The target is a thermonuclease family protein from Phenylobacterium sp., or possibly one domain of it: MPSYLGKGKTFSGPVTYVGDADSLCVAVGGRAPENLVEVRVADFYGPEINAPGGRDGKATLERIVKDRHVVCTAGRRSYDRVVATCRLGGVTIGDLMRGAGVEEGGNGR

Our starting binder is a nanobody: QVQLVESGGGLVQAGGSLRLSCAASGSDIRNEIVGWYRQAPGKQRELVAAIFSNGRTAYADSVKGRFTLSRDNAKNTVYLQMNSLKPEDTAVYYCNVESEVDYWGQGTQVTVSS

Co-folded model of the target and the binder:
């Protein structure tokens, strides 16, 4: 993950991997693996992969964003991840996931 | 194979309205995510509105309150109602259907004059 990604910095690139309903990896410029940014999506609180709805949430996010170009604004770092608001074009991932009907919040996380 | 045909583009003055249509064949759009993208000269193609299989919609901030996406399942057609148009809405508008692969229409030009 690039060291220059602090709060308020923008980064963009293709989504190379989706971890669960609110976790993804964006490839930015530079060389792998240092060009990979692990993102926790700031505006969506999805179910964990092993909880009810977790596999469906992951699959939904994959359908929407995998291999597509997103633009993200970094918030705080959380250990090895950046909490960020990401957009596919002009639409936030949170709005896309809620539009797709993925439930959020309150699932024991 | 899915085929998408956009129509309804044209020249309109700022503040005016247009209604775009995307007629699909080869796939039942009730089961698909259908999006409208636009591409202005020198810019990347950007998603502005999407309608999901459950009928919910999502919009880019730049068009919220002005654009309305709807679906007519009997005609297998998605409509984008564009109101209060601005010169910055000038672009080629593309219909997209997300299935196992992405399908794209040919695009329809929208030009908003000041």
């Amino acid at each position: 993950m690039p060291s220059y990604l602090g709060k308020g910095k923008t980064f963009s690139g293709p989504v190379t991997y989706v971890g669960d309903a609110d976790s993804l990896c964006v490839a930015v410029g530079g060389r792998a693996p240092e060009n990979l940014v692990e993102v926790r999506v700031a505006d969506f609180y999805g179910p964990e992969i092993n909880a009810p709805g977790g596999r469906d949430g992951k699959a939904t996010l994959e359908r929407i964003v995998k291999d597509r170009h997103v633009v993200c604004t970094a918030g705080r770092r959380s250990y090895d991840r950046v909490v960020a608001t990401c957009r596919l074009g002009g639409v936030t991932i949170g709005d896309l996931m809620r539009g797709a009907g993925v439930e959020e919040g309150g699932n024991g996380r | 194979q899915v085929q998408l045909v956009e129509s309804g583009g044209g020249l309109v003055q700022a503040g005016g309205s247009l209604r775009l249509s995307c007629a699909a064949s080869g796939s039942d759009i009730r089961n698909e995510i259908v999006g409208w993208y636009r591409q202005a000269p020198g810019k990347q193609r950007e998603l502005v509105a999407a309608i999901f299989s459950n009928g919910r919609t999502a919009y880019a901030d730049s068009v919220k309150g002005r654009f309305t996406l709807s679906r007519d399942n009997a005609k297998n057609t998605v409509y984008l109602q564009m109101n209060s148009l601005k010169p910055e809405d000038t672009a080629v508008y593309y219909c997209n259907v997300e299935s196992e692969v992405d399908y794209w229409g040919q695009g329809t030009q929208v030009t908003v004059s000041s």

The site we are looking at includes helical residues Arg63, Ile64, Asp95, Leu96 and Arg98 to Ala100 of the target. Strands contribute Arg68 and Arg87, and loops add Leu88 to Val91 and Gly101. Numbering runs sequentially along each chain, with no antibody scheme. All the structures and binding outcomes here are computational predictions, not measurements.

We begin with the starting nanobody as the running best, although the model cannot place it reliably on the target.

## Mutant 1: positions 33 and 52

We put serine in place of the binder's Ile33 in CDR1, and leucine in place of Phe52 in CDR2. Without a dependable pose, neither old residue has known partners. The mutant ranks lower than the start, and its placement is just as uncertain. Both mutations remove hydrophobic surface, but we have no contacts to explain the result.

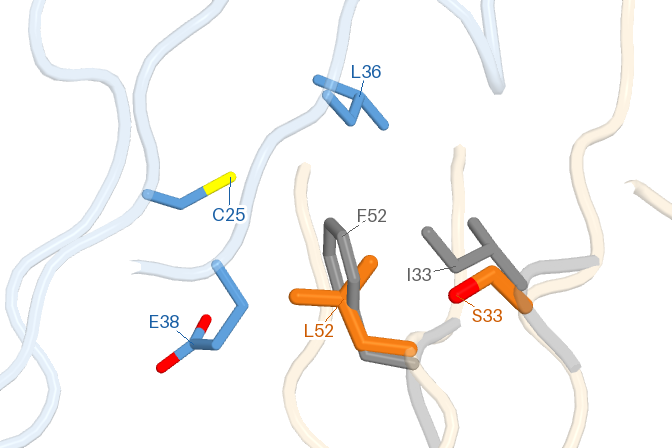
Leucine for Phe52 and serine for Ile33 are shown with the old binder laid onto the new pose, old side chains in gray, new ones in orange, and target Cys25, Leu36 and Glu38 in blue. The close-ups each come from a single predicted structure, whose polar contacts are dashed; the text counts only contacts that most of the models share.

## Mutant 2: positions 99 and 102

In the binder's CDR3, we try glycine in place of Ser99 and asparagine in place of Asp102, again with no contacts to go on. This mutant is predicted to bind more weakly. The loop loses a negative charge and may become floppier, but the pose remains unsettled and the cause unknown.

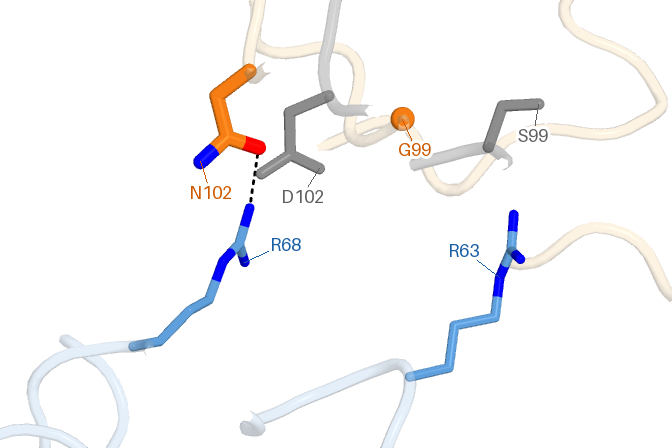
Asparagine for Asp102 and glycine for Ser99 are drawn with target Arg63 and Arg68.

## Mutant 3: positions 54, 58 and 96

Here the binder gets serine in place of Asn54 and isoleucine in place of Ala58, both in CDR2, plus tyrosine in place of Asn96 in CDR3. None of the old residues has an assignable partner. Together, the mutations are expected to hurt. The model still finds no convincing arrangement, so we cannot say which is responsible.

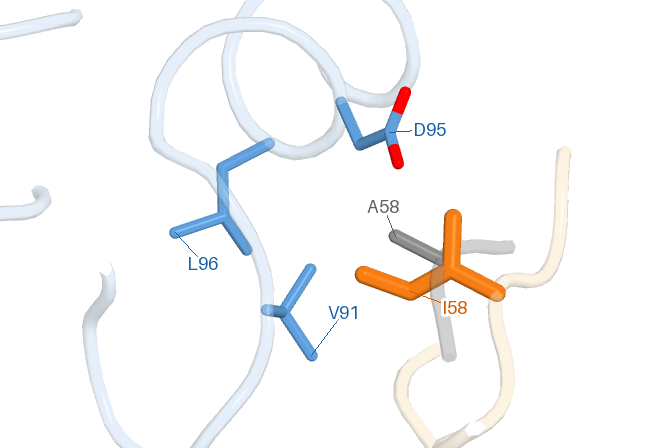
Isoleucine for Ala58 is drawn with target Val91, Asp95 and Leu96.

## Mutant 4: positions 31 and 98

Now take isoleucine in place of the binder's Asn31 in CDR1, and phenylalanine in place of Glu98 in CDR3. Both swap a polar residue with unknown contacts for a hydrophobic one. The mutant is predicted to bind much more tightly, and it becomes the running best.

We also have a credible pose. Phe98 rests against the target's Ile64, Arg68 and Leu88, and its backbone forms a hydrogen bond with Arg68. Ile31 only grazes target Arg63. An aromatic ring plausibly suits that greasy patch better than a carboxylate, though the mutations arrive together and we cannot divide the credit.

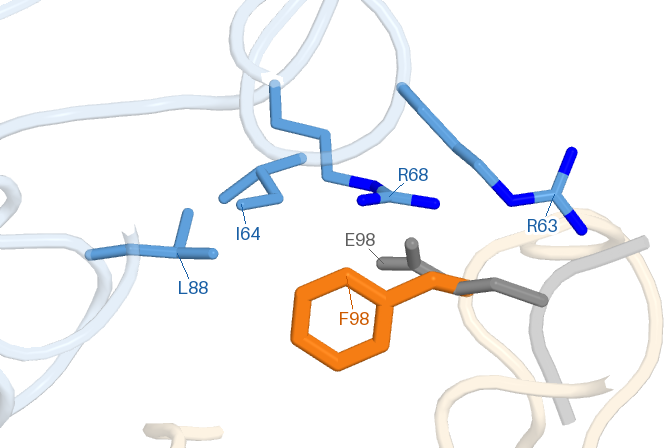
Phenylalanine for Glu98 is drawn with target Arg63, Ile64, Arg68 and Leu88.

## Mutant 5: positions 58 and 59

In CDR2, we put phenylalanine in place of Ala58 and valine in place of Tyr59. The alanine lies against the target's Asp95 and Leu96, while the tyrosine brushes Val91 and Asp95. The modelled interaction gets much weaker, and the model can no longer settle on a pose. A ring may not fit where a methyl group sits snugly, but the valine could also contribute.

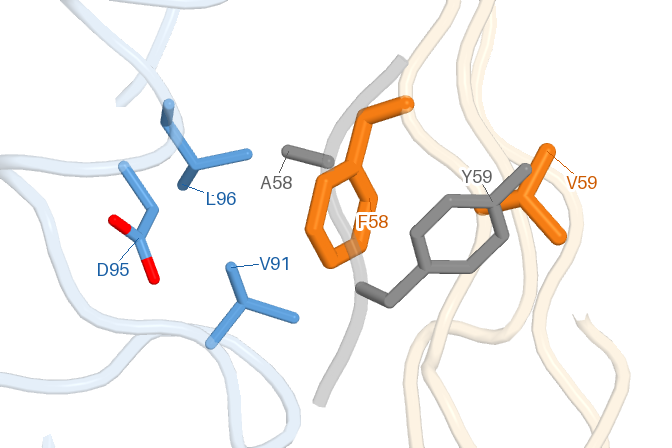
Phenylalanine for Ala58 and valine for Tyr59 are drawn with target Val91, Asp95 and Leu96.

## Mutant 6: position 56

This mutant has asparagine in place of Arg56 in CDR2. The arginine hydrogen-bonds to the backbone of target Arg98 and leans on Gly99. The mutation is expected to help, and we carry it into the running best.

Asn56 stays against Gly99 and now bonds to that residue's backbone. Glycine leaves the main chain accessible, which probably suits a short amide. Removing a positive charge near the target's Arg98 may matter too.

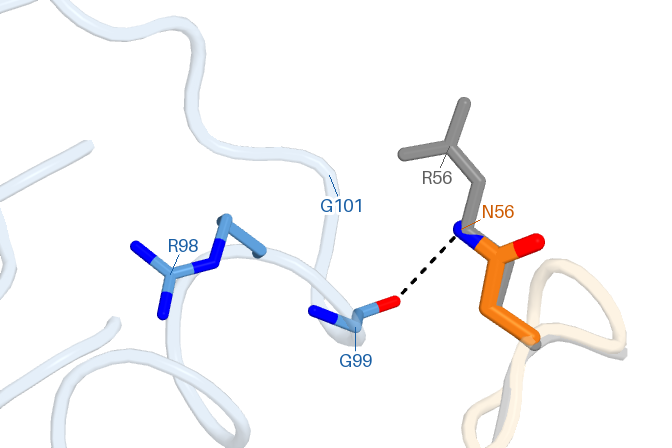
Asparagine for Arg56 is drawn with target Arg98, Gly99 and Gly101.

## Mutant 7: position 52

Consider tyrosine in place of the binder's Phe52, whose ring nestles against target Leu96, Gly99 and Ala100. With just that added hydroxyl, the mutant is much less likely to bind, by the model.

Tyr52 keeps those neighbours and even gains a hydrogen bond to the backbone of Leu96. However, the binder's Asn54 loses its bond to the Gly99 backbone. Making room for the hydroxyl may shift the loop, so a new hydrogen bond need not be a net gain.

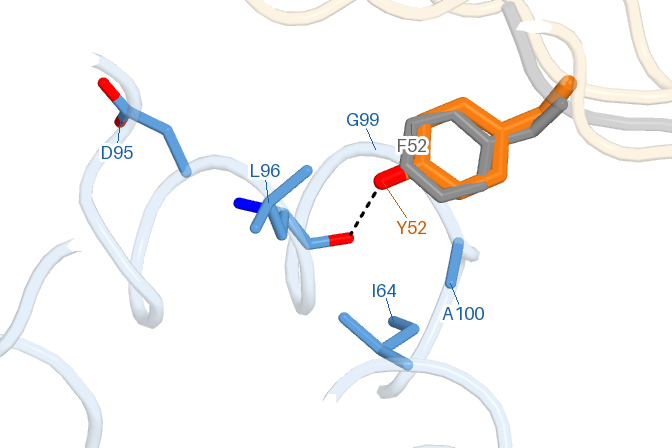
Tyrosine for Phe52 is drawn with target Ile64, Asp95, Leu96, Gly99 and Ala100.

## Mutant 8: positions 31, 57 and 101

We put aspartate in place of the binder's Ile31, alanine in place of Thr57 in CDR2, and leucine in place of Val101 in CDR3. In the running best, Ile31 and Thr57 have no consistent contact with the target, and Val101 just reaches target Arg68. The mutant ranks higher, so all three mutations go forward.

Asp31 uses its backbone to hydrogen-bond with target Arg63, Leu101 lies more fully against Arg68, and Ala57 stays out of contact. Leucine's longer reach may help, as may a negative charge near an arginine, although no salt bridge appears there. No mutation here is tested alone.

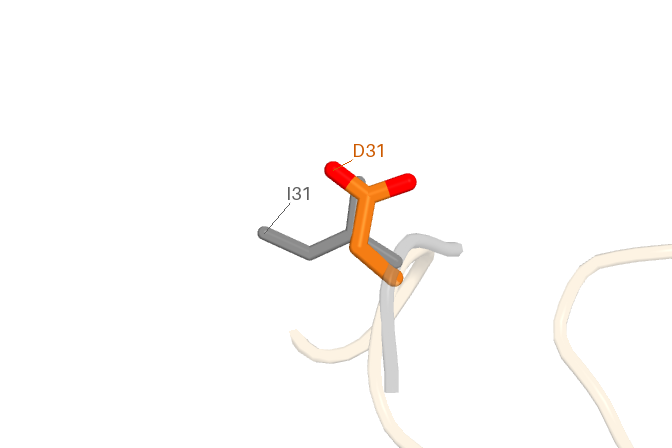
Aspartate for Ile31 is shown with no target residue near enough to draw.

## Mutant 9: position 98

What happens with glycine in place of the binder's Phe98? In the running best, the ring covers target Ile64 and Leu88, and the backbone bonds to Arg68. The prediction is for much weaker binding.

Gly98 retains only a glancing contact with Arg68, and the bond from the binder's Asp31 to Arg63 disappears as well. This single mutation suggests that the ring anchors the binder and steadies contacts beyond its own.

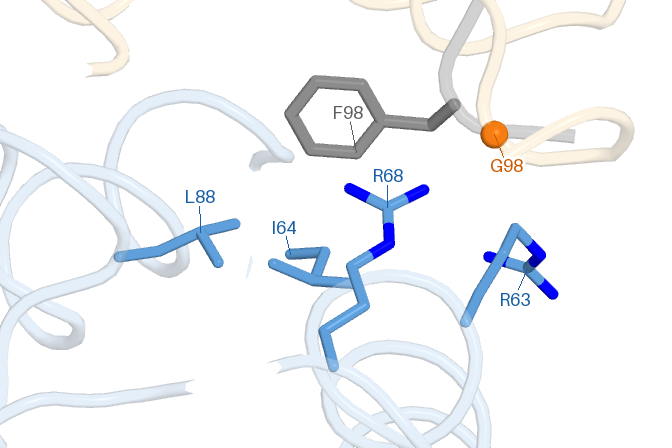
Glycine for Phe98 is drawn with target Arg63, Ile64, Arg68 and Leu88.

## Mutant 10: position 98

At the same position we try tyrosine in place of Phe98, adding a hydroxyl to the ring that sits on target Ile64 and Leu88. This mutant ranks far below the running best.

Tyr98 keeps the backbone bond to Arg68 and rests against Ile64 and Arg68, but it leaves Leu88. The likely reading is that this hydrophobic patch accommodates a polar tip poorly, so being aromatic is not enough.

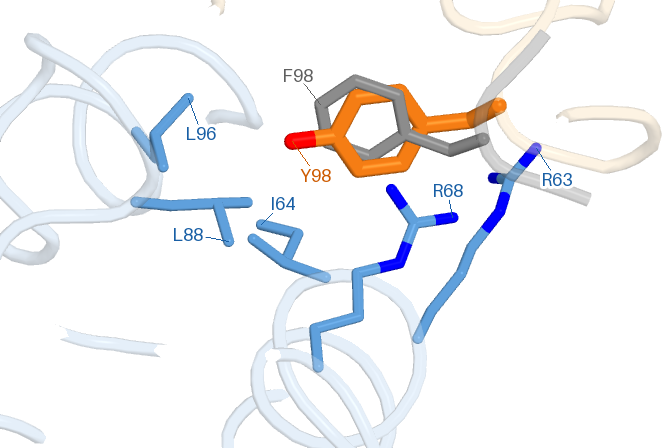
Tyrosine for Phe98 is drawn with target Arg63, Ile64, Arg68, Leu88 and Leu96.

## Mutant 11: positions 59, 98 and 101

We now combine leucine in place of Tyr59, tyrosine in place of Phe98, and isoleucine in place of Leu101. On the target, Tyr59 skims Val91 and Asp95, Phe98 meets Ile64, Leu88 and Arg68, and Leu101 lies along Arg68. The combination is expected to hurt badly.

Leu59 makes the same light contacts, Tyr98 again misses Leu88, and Ile101 hardly reaches Arg68. Since Tyr98 alone gives a large drop, we learn little about the cost of its companions.

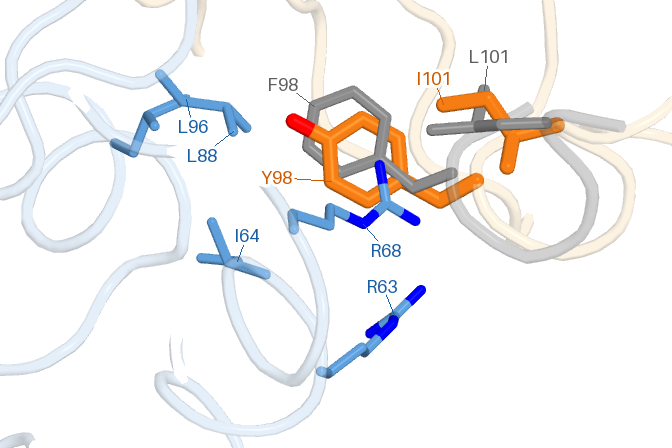
Tyrosine for Phe98 and isoleucine for Leu101 are drawn with target Arg63, Ile64, Arg68, Leu88 and Leu96.

## Mutant 12: position 52

Back in CDR2, we put tryptophan in place of Phe52, the ring against target Leu96, Gly99 and Ala100. The modelled interaction weakens sharply.

Trp52 touches the same residues, but the binder's Asn54 loses its bond to Gly99, just as it does with tyrosine. Both larger rings may be pushing the loop out of position.

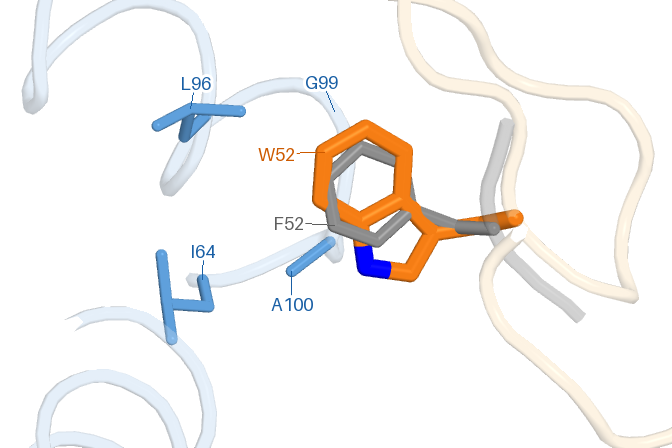
Tryptophan for Phe52 is drawn with target Ile64, Leu96, Gly99 and Ala100.

## Mutant 13: position 54

Next comes valine in place of the binder's Asn54, which hydrogen-bonds to the backbone of target Gly99. The mutant is predicted to bind more weakly.

Val54 only brushes Gly99, and its side chain has no polar group, so the missing bond is the likely cost. The drop is smaller than with the larger rings at position 52, which suggests that they disturb more than this bond.

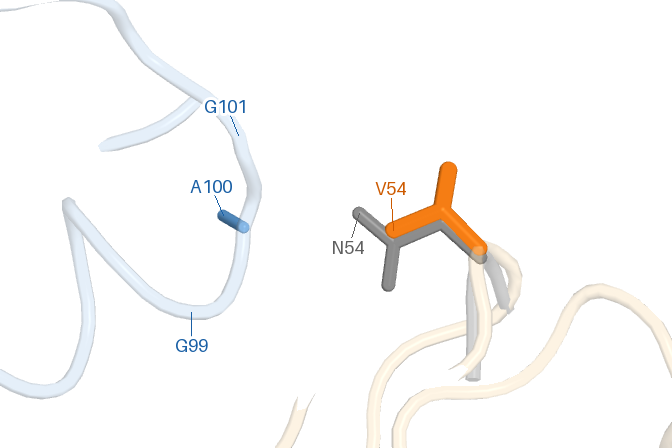
Valine for Asn54 is drawn with target Gly99, Ala100 and Gly101.

## Mutant 14: position 59

Here we have phenylalanine in place of the binder's Tyr59, which lightly touches target Val91 and Asp95. The mutant ranks about level with the running best, and we keep the tyrosine. Phe59 makes the same faint contacts, so the hydroxyl appears to contribute little.

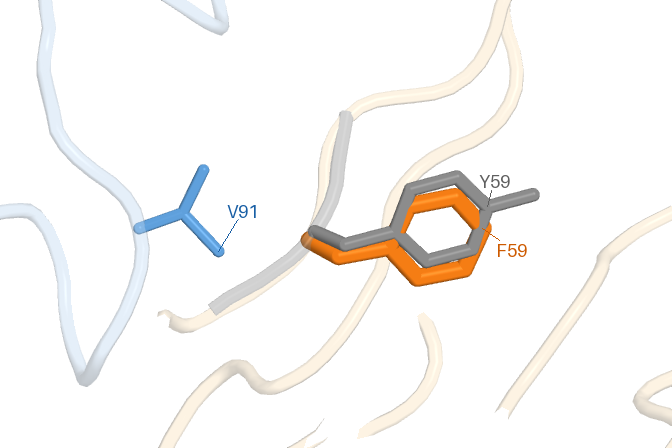
Phenylalanine for Tyr59 is drawn with target Val91.

## Mutant 15: positions 52 and 59

This mutant pairs glycine in place of Phe52 with phenylalanine in place of Tyr59. Phe52 covers target Leu96, Gly99 and Ala100, while Tyr59 grazes Val91 and Asp95. By the model, binding becomes far less likely.

Gly52 forms a main-chain hydrogen bond with the backbone of Gly99, and Phe59 now also skims Gly90. Elsewhere, the binder's Ile33 moves from target Arg63 to Ile64, and its Leu47 meets Leu96. The bonds from Asp31 to Arg63 and from Asn54 to Gly99 are gone. Because Phe59 alone is neutral, the missing ring at 52 is the probable cause, with the binder shifting around the gap.

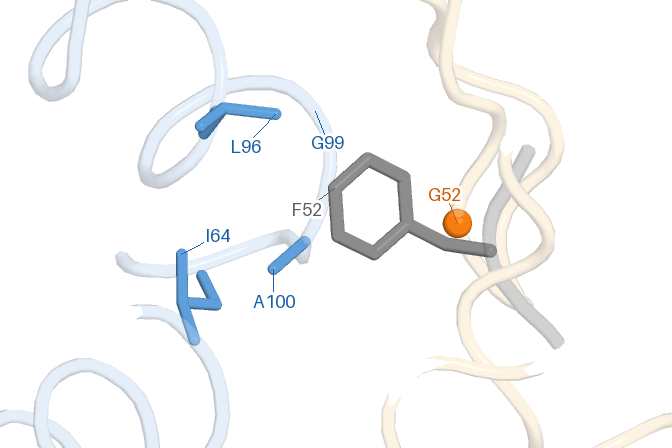
Glycine for Phe52 is drawn with target Ile64, Leu96, Gly99 and Ala100.

## Mutant 16: positions 54 and 59

We try leucine in place of Asn54, the binder residue bonded to target Gly99, along with phenylalanine in place of Tyr59, which skims Val91 and Asp95. The pair is expected to hurt.

Phe59 keeps its light contacts, while Leu54 has no lasting contact at all. Leucine is close to asparagine in shape, so this result and the valine one both point to a need for a polar group at 54.

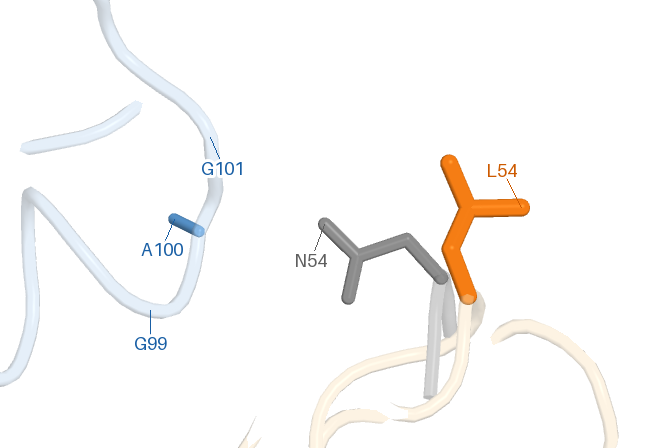
Leucine for Asn54 is drawn with target Gly99, Ala100 and Gly101.

## Mutant 17: positions 56, 59 and 101

Now the binder gets valine in place of Asn56, arginine in place of Tyr59, and isoleucine in place of Leu101. On the target, Asn56 touches and bonds to Gly99, Tyr59 brushes Val91 and Asp95, and Leu101 rests on Arg68. The mutant ranks much lower.

Val56 still touches Gly99 but cannot make the bond. Arg59 stays peripheral, with no salt bridge to Asp95, and Ile101 draws back from Arg68. The binder's Asp31 and Asn54 also lose their bonds to the target. Several losses probably add up, and we cannot single out one mutation.

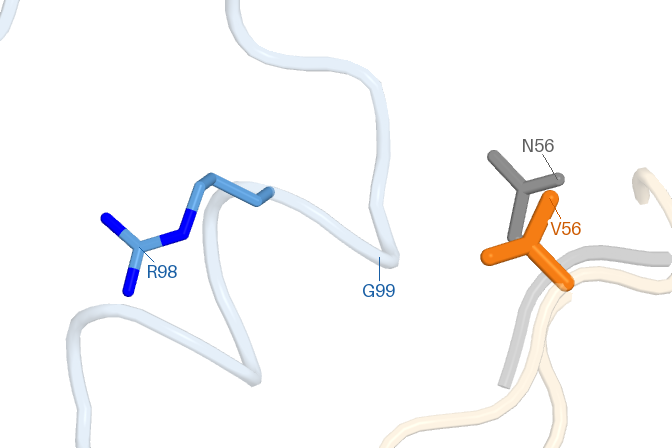
Valine for Asn56 is drawn with target Arg98 and Gly99.

## Mutant 18: position 101

In CDR3, we put phenylalanine in place of Leu101, which lies against target Arg68. Predicted binding is essentially unchanged, and the running best keeps its leucine.

Phe101 also rests on Arg68, and the binder's Tyr37 gains a hydrogen bond to that arginine, without evident benefit. Either hydrophobic side chain seems able to cover the arginine's long stem.

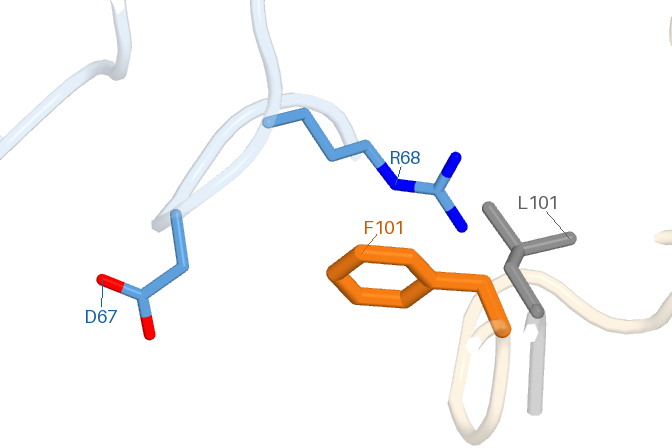
Phenylalanine for Leu101 is drawn with target Asp67 and Arg68.

## Mutant 19: positions 33 and 50

Take valine in place of the binder's Ile33, which leans on target Arg63, and lysine in place of Ala50 in CDR2, which just reaches target Leu96. The mutant is predicted to bind far more weakly, and it has no dependable pose. A long, charged side chain beside Leu96 is a plausible problem, but shortening residue 33 may also play a part.

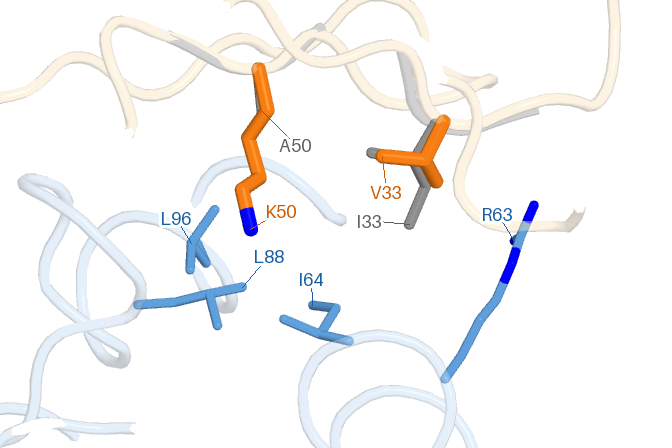
Lysine for Ala50 and valine for Ile33 are drawn with target Arg63, Ile64, Leu88 and Leu96, with the mutant laid onto the earlier design's pose.

## What this target wants

The best design overall is mutant 8: QVQLVESGGGLVQAGGSLRLSCAASGSDIRDEIVGWYRQAPGKQRELVAAIFSNGNAAYADSVKGRFTLSRDNAKNTVYLQMNSLKPEDTAVYYCNVFSELDYWGQGTQVTVSS

It differs from the start by Asp31, Asn56, Ala57, Phe98 and Leu101. It is predicted to bind much more tightly, and the model is confident about its interface.

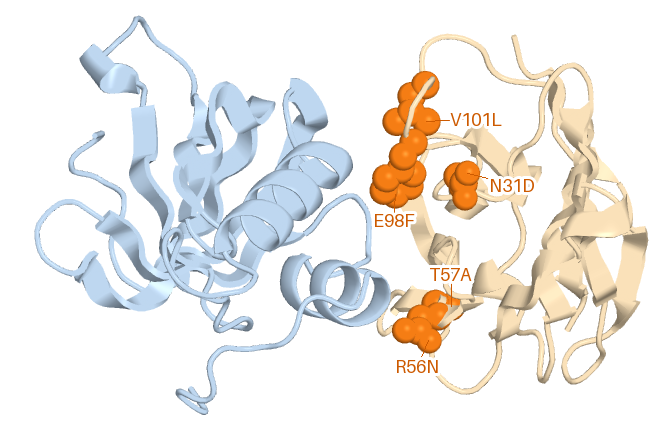
The whole final complex has the target in pale blue and the binder in pale orange, with side chains that differ from the start as orange spheres.

Above all, the predictions favor phenylalanine at binder positions 52 and 98. Phe52 covers the target's Leu96, Gly99 and Ala100, while Phe98 covers Ile64 and Leu88 and bonds through its backbone to Arg68. At either position, removing the ring or adding a hydroxyl is expected to hurt greatly, as is tryptophan at 52.

They also favor short polar side chains at binder positions 54 and 56, where asparagines bond to the target's Gly99 backbone. Leucine or phenylalanine serves at 101 against target Arg68, and tyrosine or phenylalanine at the peripheral position 59. The binder's Asp31 and Ile33 meet target Arg63, though neither is tested alone. Small residues look safest at binder positions 50 and 58, beside target Leu96, but that evidence comes only from combined mutations.

The framework contributes contacts that no mutant tests. The binder's Leu47 lies against target Leu88 and Val91 and makes a backbone bond with Gly90, which its Ala60 also touches. Its Asp61 forms a salt bridge with target Arg87, despite sitting near the like-charged Asp95, and its Lys64 pairs with that aspartate.

The predictions therefore favor closely fitting nonpolar rings on the hydrophobic patches and amides at the exposed backbone. They argue against hydrophobic replacements for those amides, and against extra bulk or polarity on those rings, even when it brings a new hydrogen bond.